# Swap by swap: a minibinder for a peptidase M23 protein

The target was the peptidase M23 domain-containing protein from Scardovia wiggsiae.

Target sequence: MVPSAACAAPSCTAEYGWPVKGYSGSSPEIIQRFKAPTKPWLSGHRGVDIRAEPGTLLYAPSDGIISFAGVVAGKNVVSITHSKGRISTFEPAQTGLAVKTHVKKGQEIGWVEGGSDHCRDICVQWGIKTGEKSYLDPEILVSRKTVVLKPVDGG

Starting binder: GYIEAEARDNFILLSYEEYQALIERDEDGNYELLIKFNGEYFVFELTKEQGELIWEIMLRIYELLQ

Here is the predicted structure of the unmutated complex.
Amino acid sequence: MVPSAACAAPSCTAEYGWPVKGYSGSSPEIIQRFKAPTKPWLSGHRGVDIRAEPGTLLYAPSDGIISFAGVVAGKNVVSITHSKGRISTFEPAQTGLAVKTHVKKGQEIGWVEGGSDHCRDICVQWGIKTGEKSYLDPEILVSRKTVVLKPVDGG
Amino acid sequence: GYIEAEARDNFILLSYEEYQALIERDEDGNYELLIKFNGEYFVFELTKEQGELIWEIMLRIYELLQ
């Protein structure tokens, strides 16, 4: 691979990476994909479920600050606040880092462990909260972006 | 169906089930449009003029959904 100066597109260096290592350099296995709710009062699936067993290491998807670590309604949750007001959440997860610790993309931040109604020892859920009720599908940020030349037609 | 919408100074996000459209602008005024459609991810690097137009269209959609 030829380094650096030949690639000017933002997609060459993804701002976000997967928080779980995939096998053989590939992306990790996705058990359940993101789906926004069909009704305002329903939850939908607000993140992606990534195959992971208890003890699987977690890595920061992007630079940020550990902003929560604890138990919420019986579920172990770790959160990282990133730039642009985005908050990664991981469940079930634990961390040995204190809240307000700065982390860098790819830094080990914790591991899969603890209570979860959702994953039951086979996955970790990663969500990206953008507001009180809004979530971004993490795959839109971590997938090596499909490079599309600018549209050339007028419409 | 139900469209969720969020708008902030630096992005506008529209979501419908597994579909999302996200326009971002950075501190330098550069725009990028990201589309998730049918499990595929499309990135458009926009000129400033294209970005301003698409931003205003998406902002108007956001306002109409409020």
């Amino acid at each position: 691979m030829v380094p650096s100066a030949a690639c000017a597109a933002p997609s060459c260096t993804a701002e976000y990476g997967w928080p779980v290592k995939g096998y053989s350099g590939s992306s990790p296995e996705i058990i359940q994909r993101f789906k926004a709710p069909t009704k305002p009062w329903l939850s939908g699936h607000r993140g992606v479920d990534i195959r992971a067993e208890p003890g699987t290491l977690l890595y920061a998807p992007s630079d940020g600050i550990i902003s929560f670590a604890g138990v919420v309604a019986g579920k172990n949750v770790v959160s990282i606040t990133h730039s642009k007001g985005r908050i990664s959440t991981f469940e079930p997860a634990q961390t040995g880092l204190a809240v307000k610790t700065h982390v860098k993309k790819g830094q080990e931040i914790g591991w899969v462990e603890g209570g979860s109604d959702h994953c039951r020892d086979i996955c970790v859920q990663w969500g990206i909260k953008t507001g009180e009720k809004s979530y971004l599908d993490p795959e839109i940020l971590v997938s090596r972006k499909t490079v599309v030349l600018k549209p050339v037609d007028g419409g | 169906g139900y469209i969720e919408a969020e708008a902030r100074d630096n992005f506008i996000l529209l979501s419908y089930e597994e579909y999302q459209a996200l326009i971002e602008r950075d501190e330098d005024g550069n725009y990028e449009l990201l589309i998730k459609f049918n499990g595929e991810y499309f990135v458009f690097e926009l000129t400033k003029e294209q970005g301003e137009l698409i931003w205003e269209i998406m902002l108007r959609i956001y306002e109409l959904l409020q």

All structures and outcomes here came from computational prediction, so real binding may differ.

## Candidate 1

Y2->V replaced a binder loop tyrosine that lay against the target's T38, K39 and P40. The candidate ranked worse than the starting design, which remained the baseline. It could not be placed on the target with confidence, but valine was probably too small to cover the stretch reached by the aromatic ring.

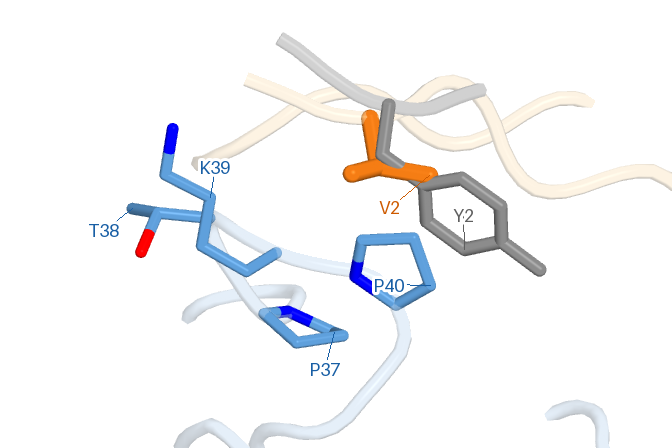
Y2->V, with the old side chain in gray, the new one in orange, and target residues P37, T38, K39 and P40 in blue. Throughout, dashed lines are the polar contacts of just the one model drawn; the text follows the consensus of the predictions, so the two can differ.

## Candidate 2

In the binder's fifth strand, Y41->D removed a ring that hydrogen-bonded to target E139 and rested against E139, I140 and S143. The ranking was essentially unchanged, and the baseline stayed. No reliable binding geometry emerged, so contacts could not explain why the loss cost so little.

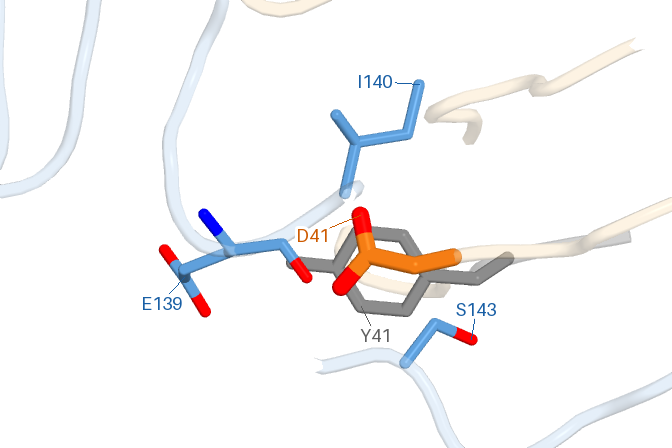
Y41->D beside target E139, I140 and S143.

## Candidate 3

Y2->Q put a flexible amide where the binder's tyrosine had met target T38, K39 and P40. Binding was predicted to be weaker, and the binder's placement was uncertain. Neither a small hydrophobic residue nor a longer polar one had matched tyrosine, suggesting that its broad, flat ring mattered.

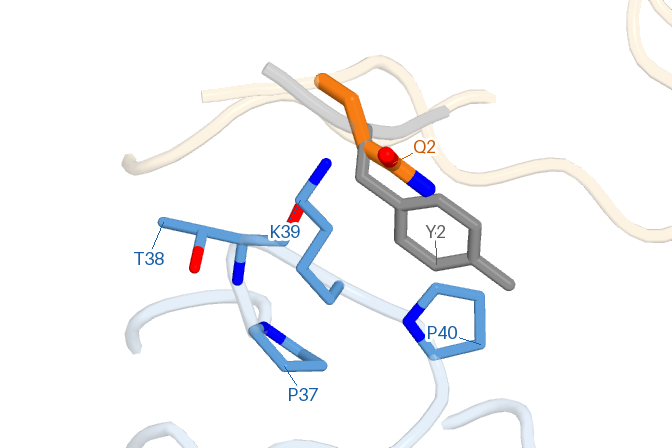
Y2->Q beside target P37, T38, K39 and P40.

## Candidate 4

E24->W exchanged a glutamate in the binder's third strand that formed salt bridges with target K84 and R86. This candidate ranked worse. The modelled complex was unreliable, though a bulky neutral ring would be expected to forfeit the attraction to those positive charges.

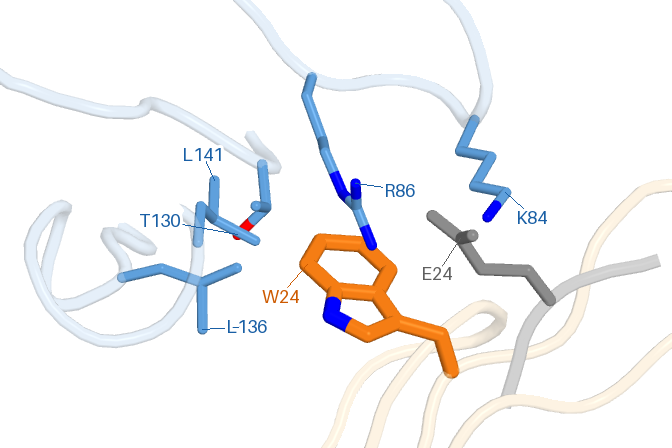
E24->W with target K84, R86, T130, L136 and L141.

## Candidate 5

E17->G removed the side chain of a binder loop residue that touched target K35 and T38 and shared a backbone hydrogen bond with A36. The candidate ranked better and became the baseline. Glycine kept the backbone bond, while binder Y2, Y16 and E18 gained contacts with target P37, T38 and K35, respectively. A more flexible loop may have let these residues settle closer.

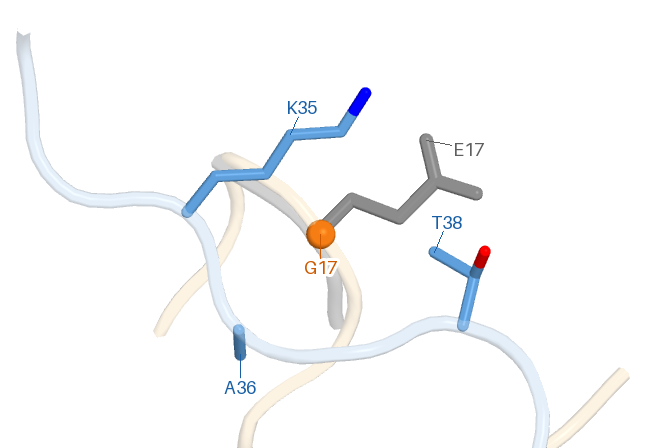
E17->G next to target K35, A36 and T38.

## Candidate 6

Four swaps came together: L13->R, E18->A, F42->Y and V43->R. Binder L13 had grazed target T130 and S134 through L136, and E18 had touched target K35. In the fifth strand, F42 had leaned on target K145 and V147, while V43 had bonded to their backbones and lain against target R144.

The candidate ranked far worse and had no dependable placement. An arginine beside target R144 and K145 might have been repelled, but no single swap could be blamed.

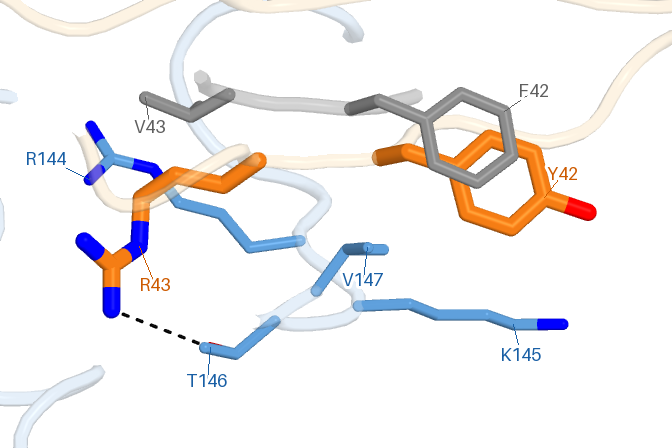
V43->R and F42->Y along target R144, K145, T146 and V147.

## Candidate 7

E18->P altered the binder loop residue that contacted target K35. Predicted binding weakened, and no trustworthy complex was obtained. Proline restricts the backbone, so it may have distorted the loop next to the hydrogen bond between binder G17 and target A36.

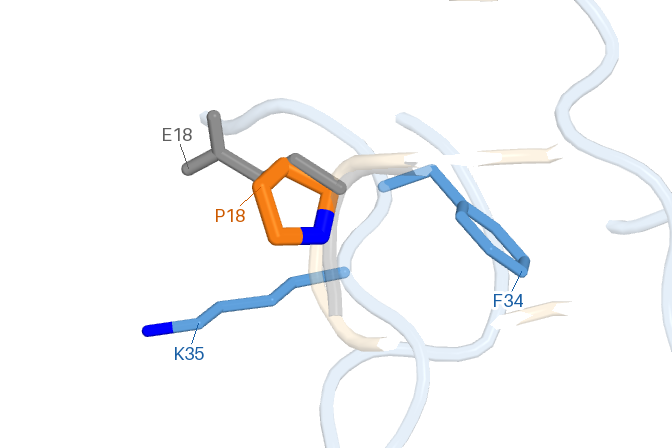
E18->P near target F34 and K35.

## Candidate 8

This candidate combined A5->S, G17->E, E18->Y and V43->I. Binder A5 had no consistent target contact, G17 bonded to the backbone of target A36, and E18 touched target K35. Binder V43 met target R144 and paired with the backbone of K145 and V147.

The set ranked better and was carried forward, undoing the earlier glycine swap. E17 regained target K35 and T38, Y18 reached target F34 as well as K35, I43 kept valine's contacts, and S5 still had no regular partner. Binder E6 also gained contact with target G131 and hydrogen bonds to the backbone of E132 and S134, while binder Y16 lost target T38. The added aromatic contact plausibly helped, although its effect was not isolated.

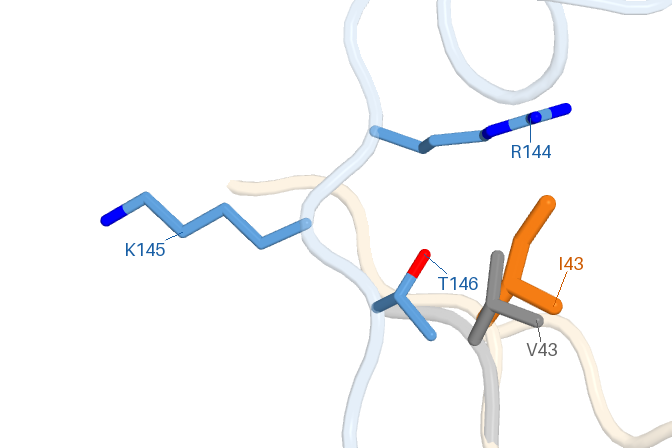
V43->I alongside target R144, K145 and T146.

## Candidate 9

I43->Q placed a polar side chain where the binder's isoleucine touched target R144 and paired with the backbone of K145 and V147. The candidate ranked about level with the baseline, so isoleucine stayed. Glutamine preserved those interactions and added a hydrogen bond to target R144, but binder E6 lost its recently gained contacts. The gain and loss may have offset each other.

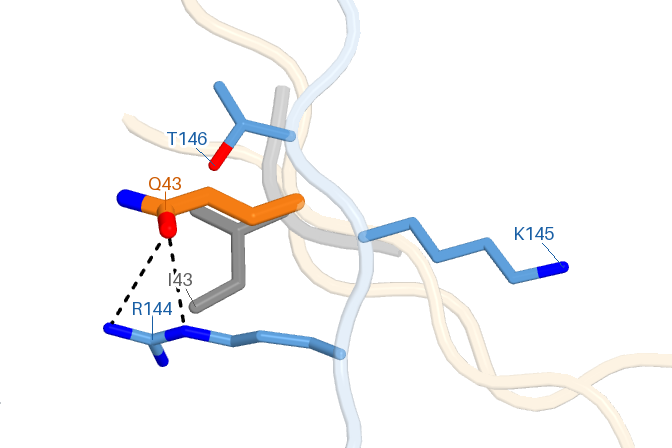
I43->Q alongside target R144, K145 and T146.

## Candidate 10

E6->I was paired with Y41->Q. In the binder's first strand, E6 had touched target G131 and hydrogen-bonded to E132 and S134. Binder Y41 had covered target E139, I140 and S143, with hydrogen bonds to E139 and the K145 backbone.

The pair was predicted to bind far more weakly. I6 merely touched target S134. Q41 kept the surface contacts and backbone bond and reached target R144, but lost the hydrogen bond to E139. Missing hydrogen bonds at either position, or both, were a likely cause.

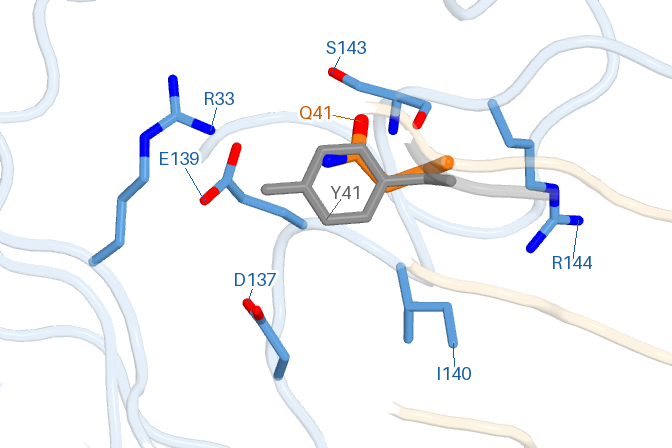
Y41->Q among target R33, D137, E139, I140, S143 and R144.

## Candidate 11

I35->V and K36->S shortened neighbors in the binder's fourth strand. I35 had no persistent target partner, whereas K36 formed a salt bridge with target D137, touched I140 and hydrogen-bonded to the F34 backbone.

Tighter binding was predicted, and both swaps entered the baseline. V35 only brushed target I140, S36 retained just the I140 contact, and binder E6 picked up target K133. With a salt bridge and a hydrogen bond gone, the contacts did not readily explain the improvement.

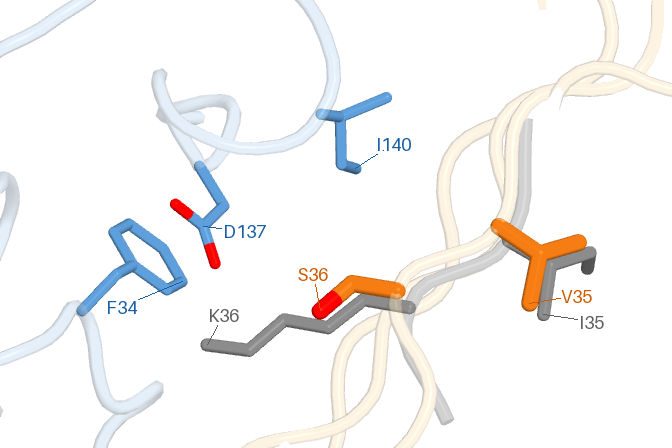
K36->S and I35->V near target F34, D137 and I140.

## Candidate 12

E4->M replaced a glutamate in the binder's first strand that rested on target P37 and formed a salt bridge with R46. The result ranked far worse. Methionine touched target S134 instead, and binder E6 lost several contacts along target G131 to K133. New hydrogen bonds from binder E6 to target T130 and binder S36 to target D137 did not compensate. The charge pair with R46 probably anchored this strand.

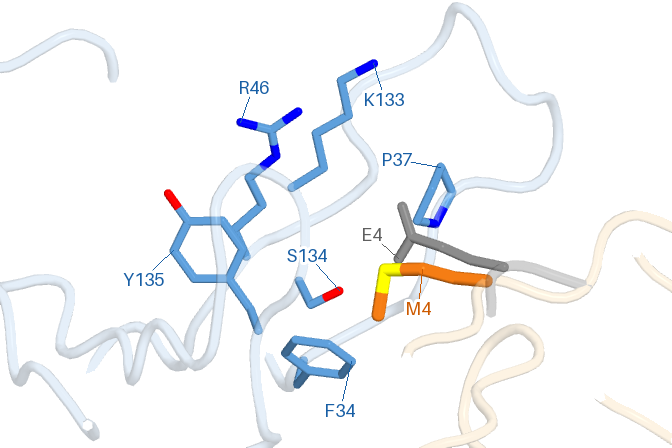
E4->M with target F34, P37, R46, K133, S134 and Y135.

## Candidate 13

The swaps were E6->L, E24->H, E32->K and E45->Q. Binder E6 had hydrogen-bonded along target E132 to S134, and E24 had paired with target K84 and R86. Binder E32 had a salt bridge to target K84 and a hydrogen bond to T13, while binder E45 touched target T146 and V148 and bonded to the V147 backbone.

Predicted binding was much weaker, with no convincing arrangement of the two proteins. Removing four negative charges and introducing a lysine near target K84 probably spoiled the electrostatic match, though the individual effects were unresolved.

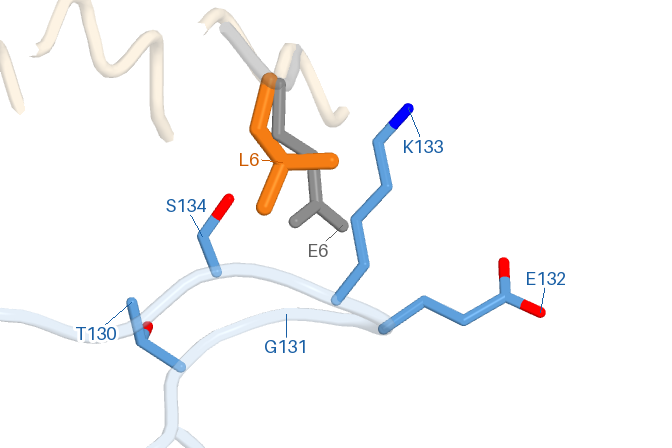
E6->L, overlaid on the baseline's pose, beside target T130 through S134.

## Candidate 14

F11->K and L34->V changed two hydrophobic binder residues, which touched target G131 and I140, respectively. Together they ranked far worse. K11 only skimmed target T130, while V34 still met I140. Binder E6 gained a hydrogen bond to target T130 but lost its G131 contact and its bonds to the E132 and K133 backbones. The phenylalanine may have supported that network, although the shorter residue at 34 could also have contributed.

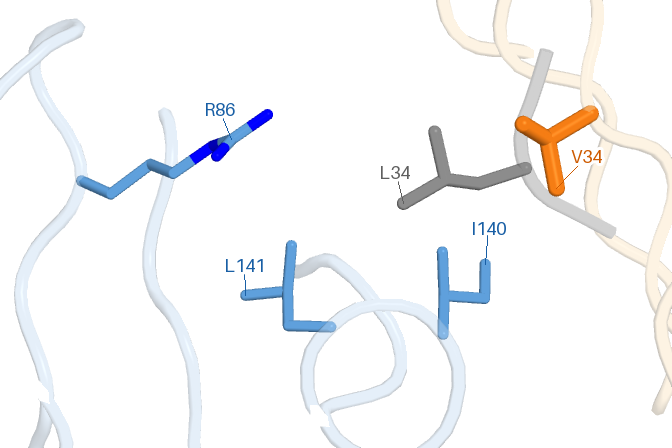
L34->V near target R86, I140 and L141.

## Candidate 15

L13->N replaced a leucine in the binder's second strand that made only glancing contact with target T130, S134 and Y135. The candidate ranked better and took over as the baseline. Asparagine sat against target S134 and hydrogen-bonded to it. Binder L34 gained target L136 and binder S36 bonded to target D137, while some contacts disappeared, including a salt bridge from binder R8 to target E132. A short amide seemed to suit this polar loop better than a loosely fitting leucine.

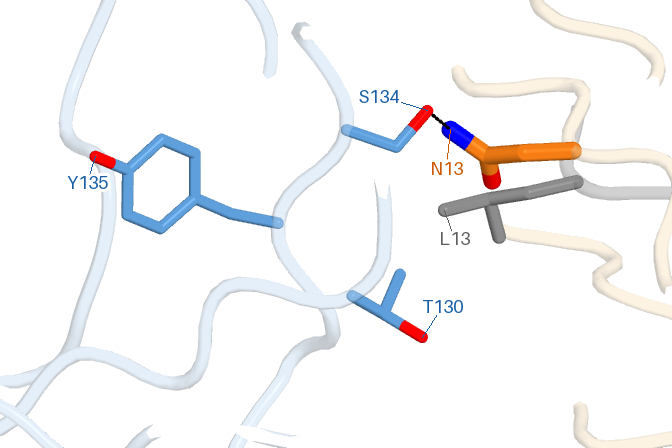
L13->N beside target T130, S134 and Y135.

## Candidate 16

E4->W came with I43->T. Binder E4 had touched target P37 and paired with R46, while binder I43 had met target I140 and R144 and bonded to the K145 and V147 backbones.

The candidate was predicted to bind far more weakly. Tryptophan spread across target F34, A36, P37, R46, S134 and Y135 but could form no salt bridge. Threonine kept the backbone bonds but lost target I140, and binder S36 let go of target D137. As with E4->M, the missing charge was a plausible cause, though here the second swap might have shared the blame.

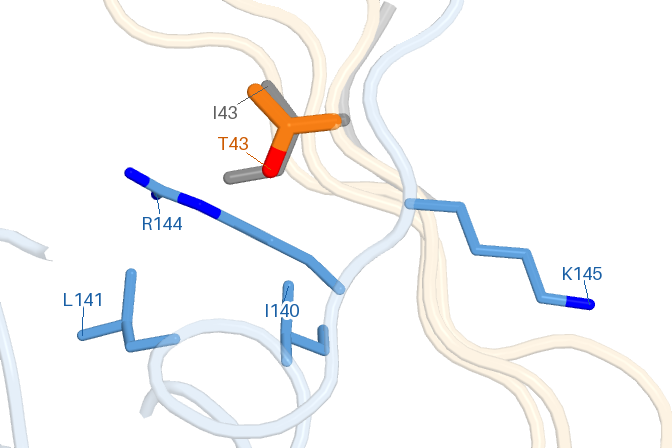
I43->T with target I140, L141, R144 and K145.

## What this target wants from a binder

Candidate 15 was the best overall. It ranked far better than the start, had a confidently predicted interface, and carried A5->S, L13->N, E18->Y, I35->V, K36->S and V43->I.

Final binder: GYIESEARDNFINLSYEYYQALIERDEDGNYELLVSFNGEYFIFELTKEQGELIWEIMLRIYELLQ

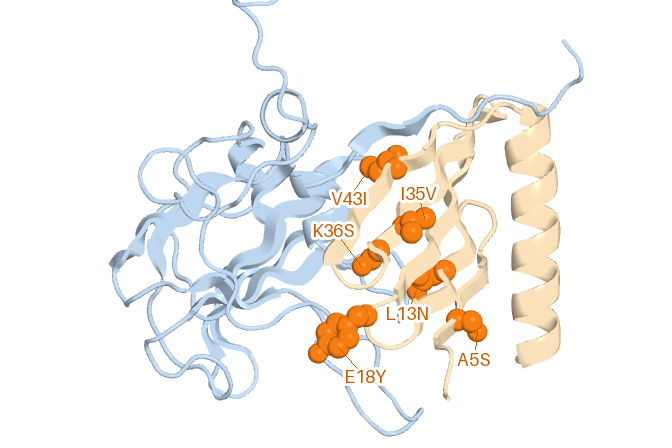
The final complex, with the target in pale blue, the binder in pale orange, and side chains that differ from the start as orange spheres.

The predictions favored acidic binder residues facing the target's basic ones: E4 opposite R46, E24 opposite R86 and, less directly tested, E32 opposite K84. Along the target loop from G131 to S134, they favored hydrogen bonds from binder E6 and N13, with the ring of F11 alongside. Of those three, only N13 was tested alone. Binder tyrosines at 2 and probably 18 suited the target stretch from R33 to P40.

The binder's fifth strand paired with the backbone of target K145 and V147, and position 43 accepted isoleucine or glutamine about equally. Binder L34, S36, Y41 and I43 surrounded target I140, although the need for tyrosine at 41 remained unproven.

The predictions argued against replacing the binder's acids at 4 and 24 with hydrophobic residues, removing the ring at 2, or putting proline at 18. Combined swaps also cast doubt on hydrophobic residues at 6 and positive charges at 11, 13, 32 and 43. Matching charges and well-placed hydrogen bonds appeared to matter more than simply touching more of the target.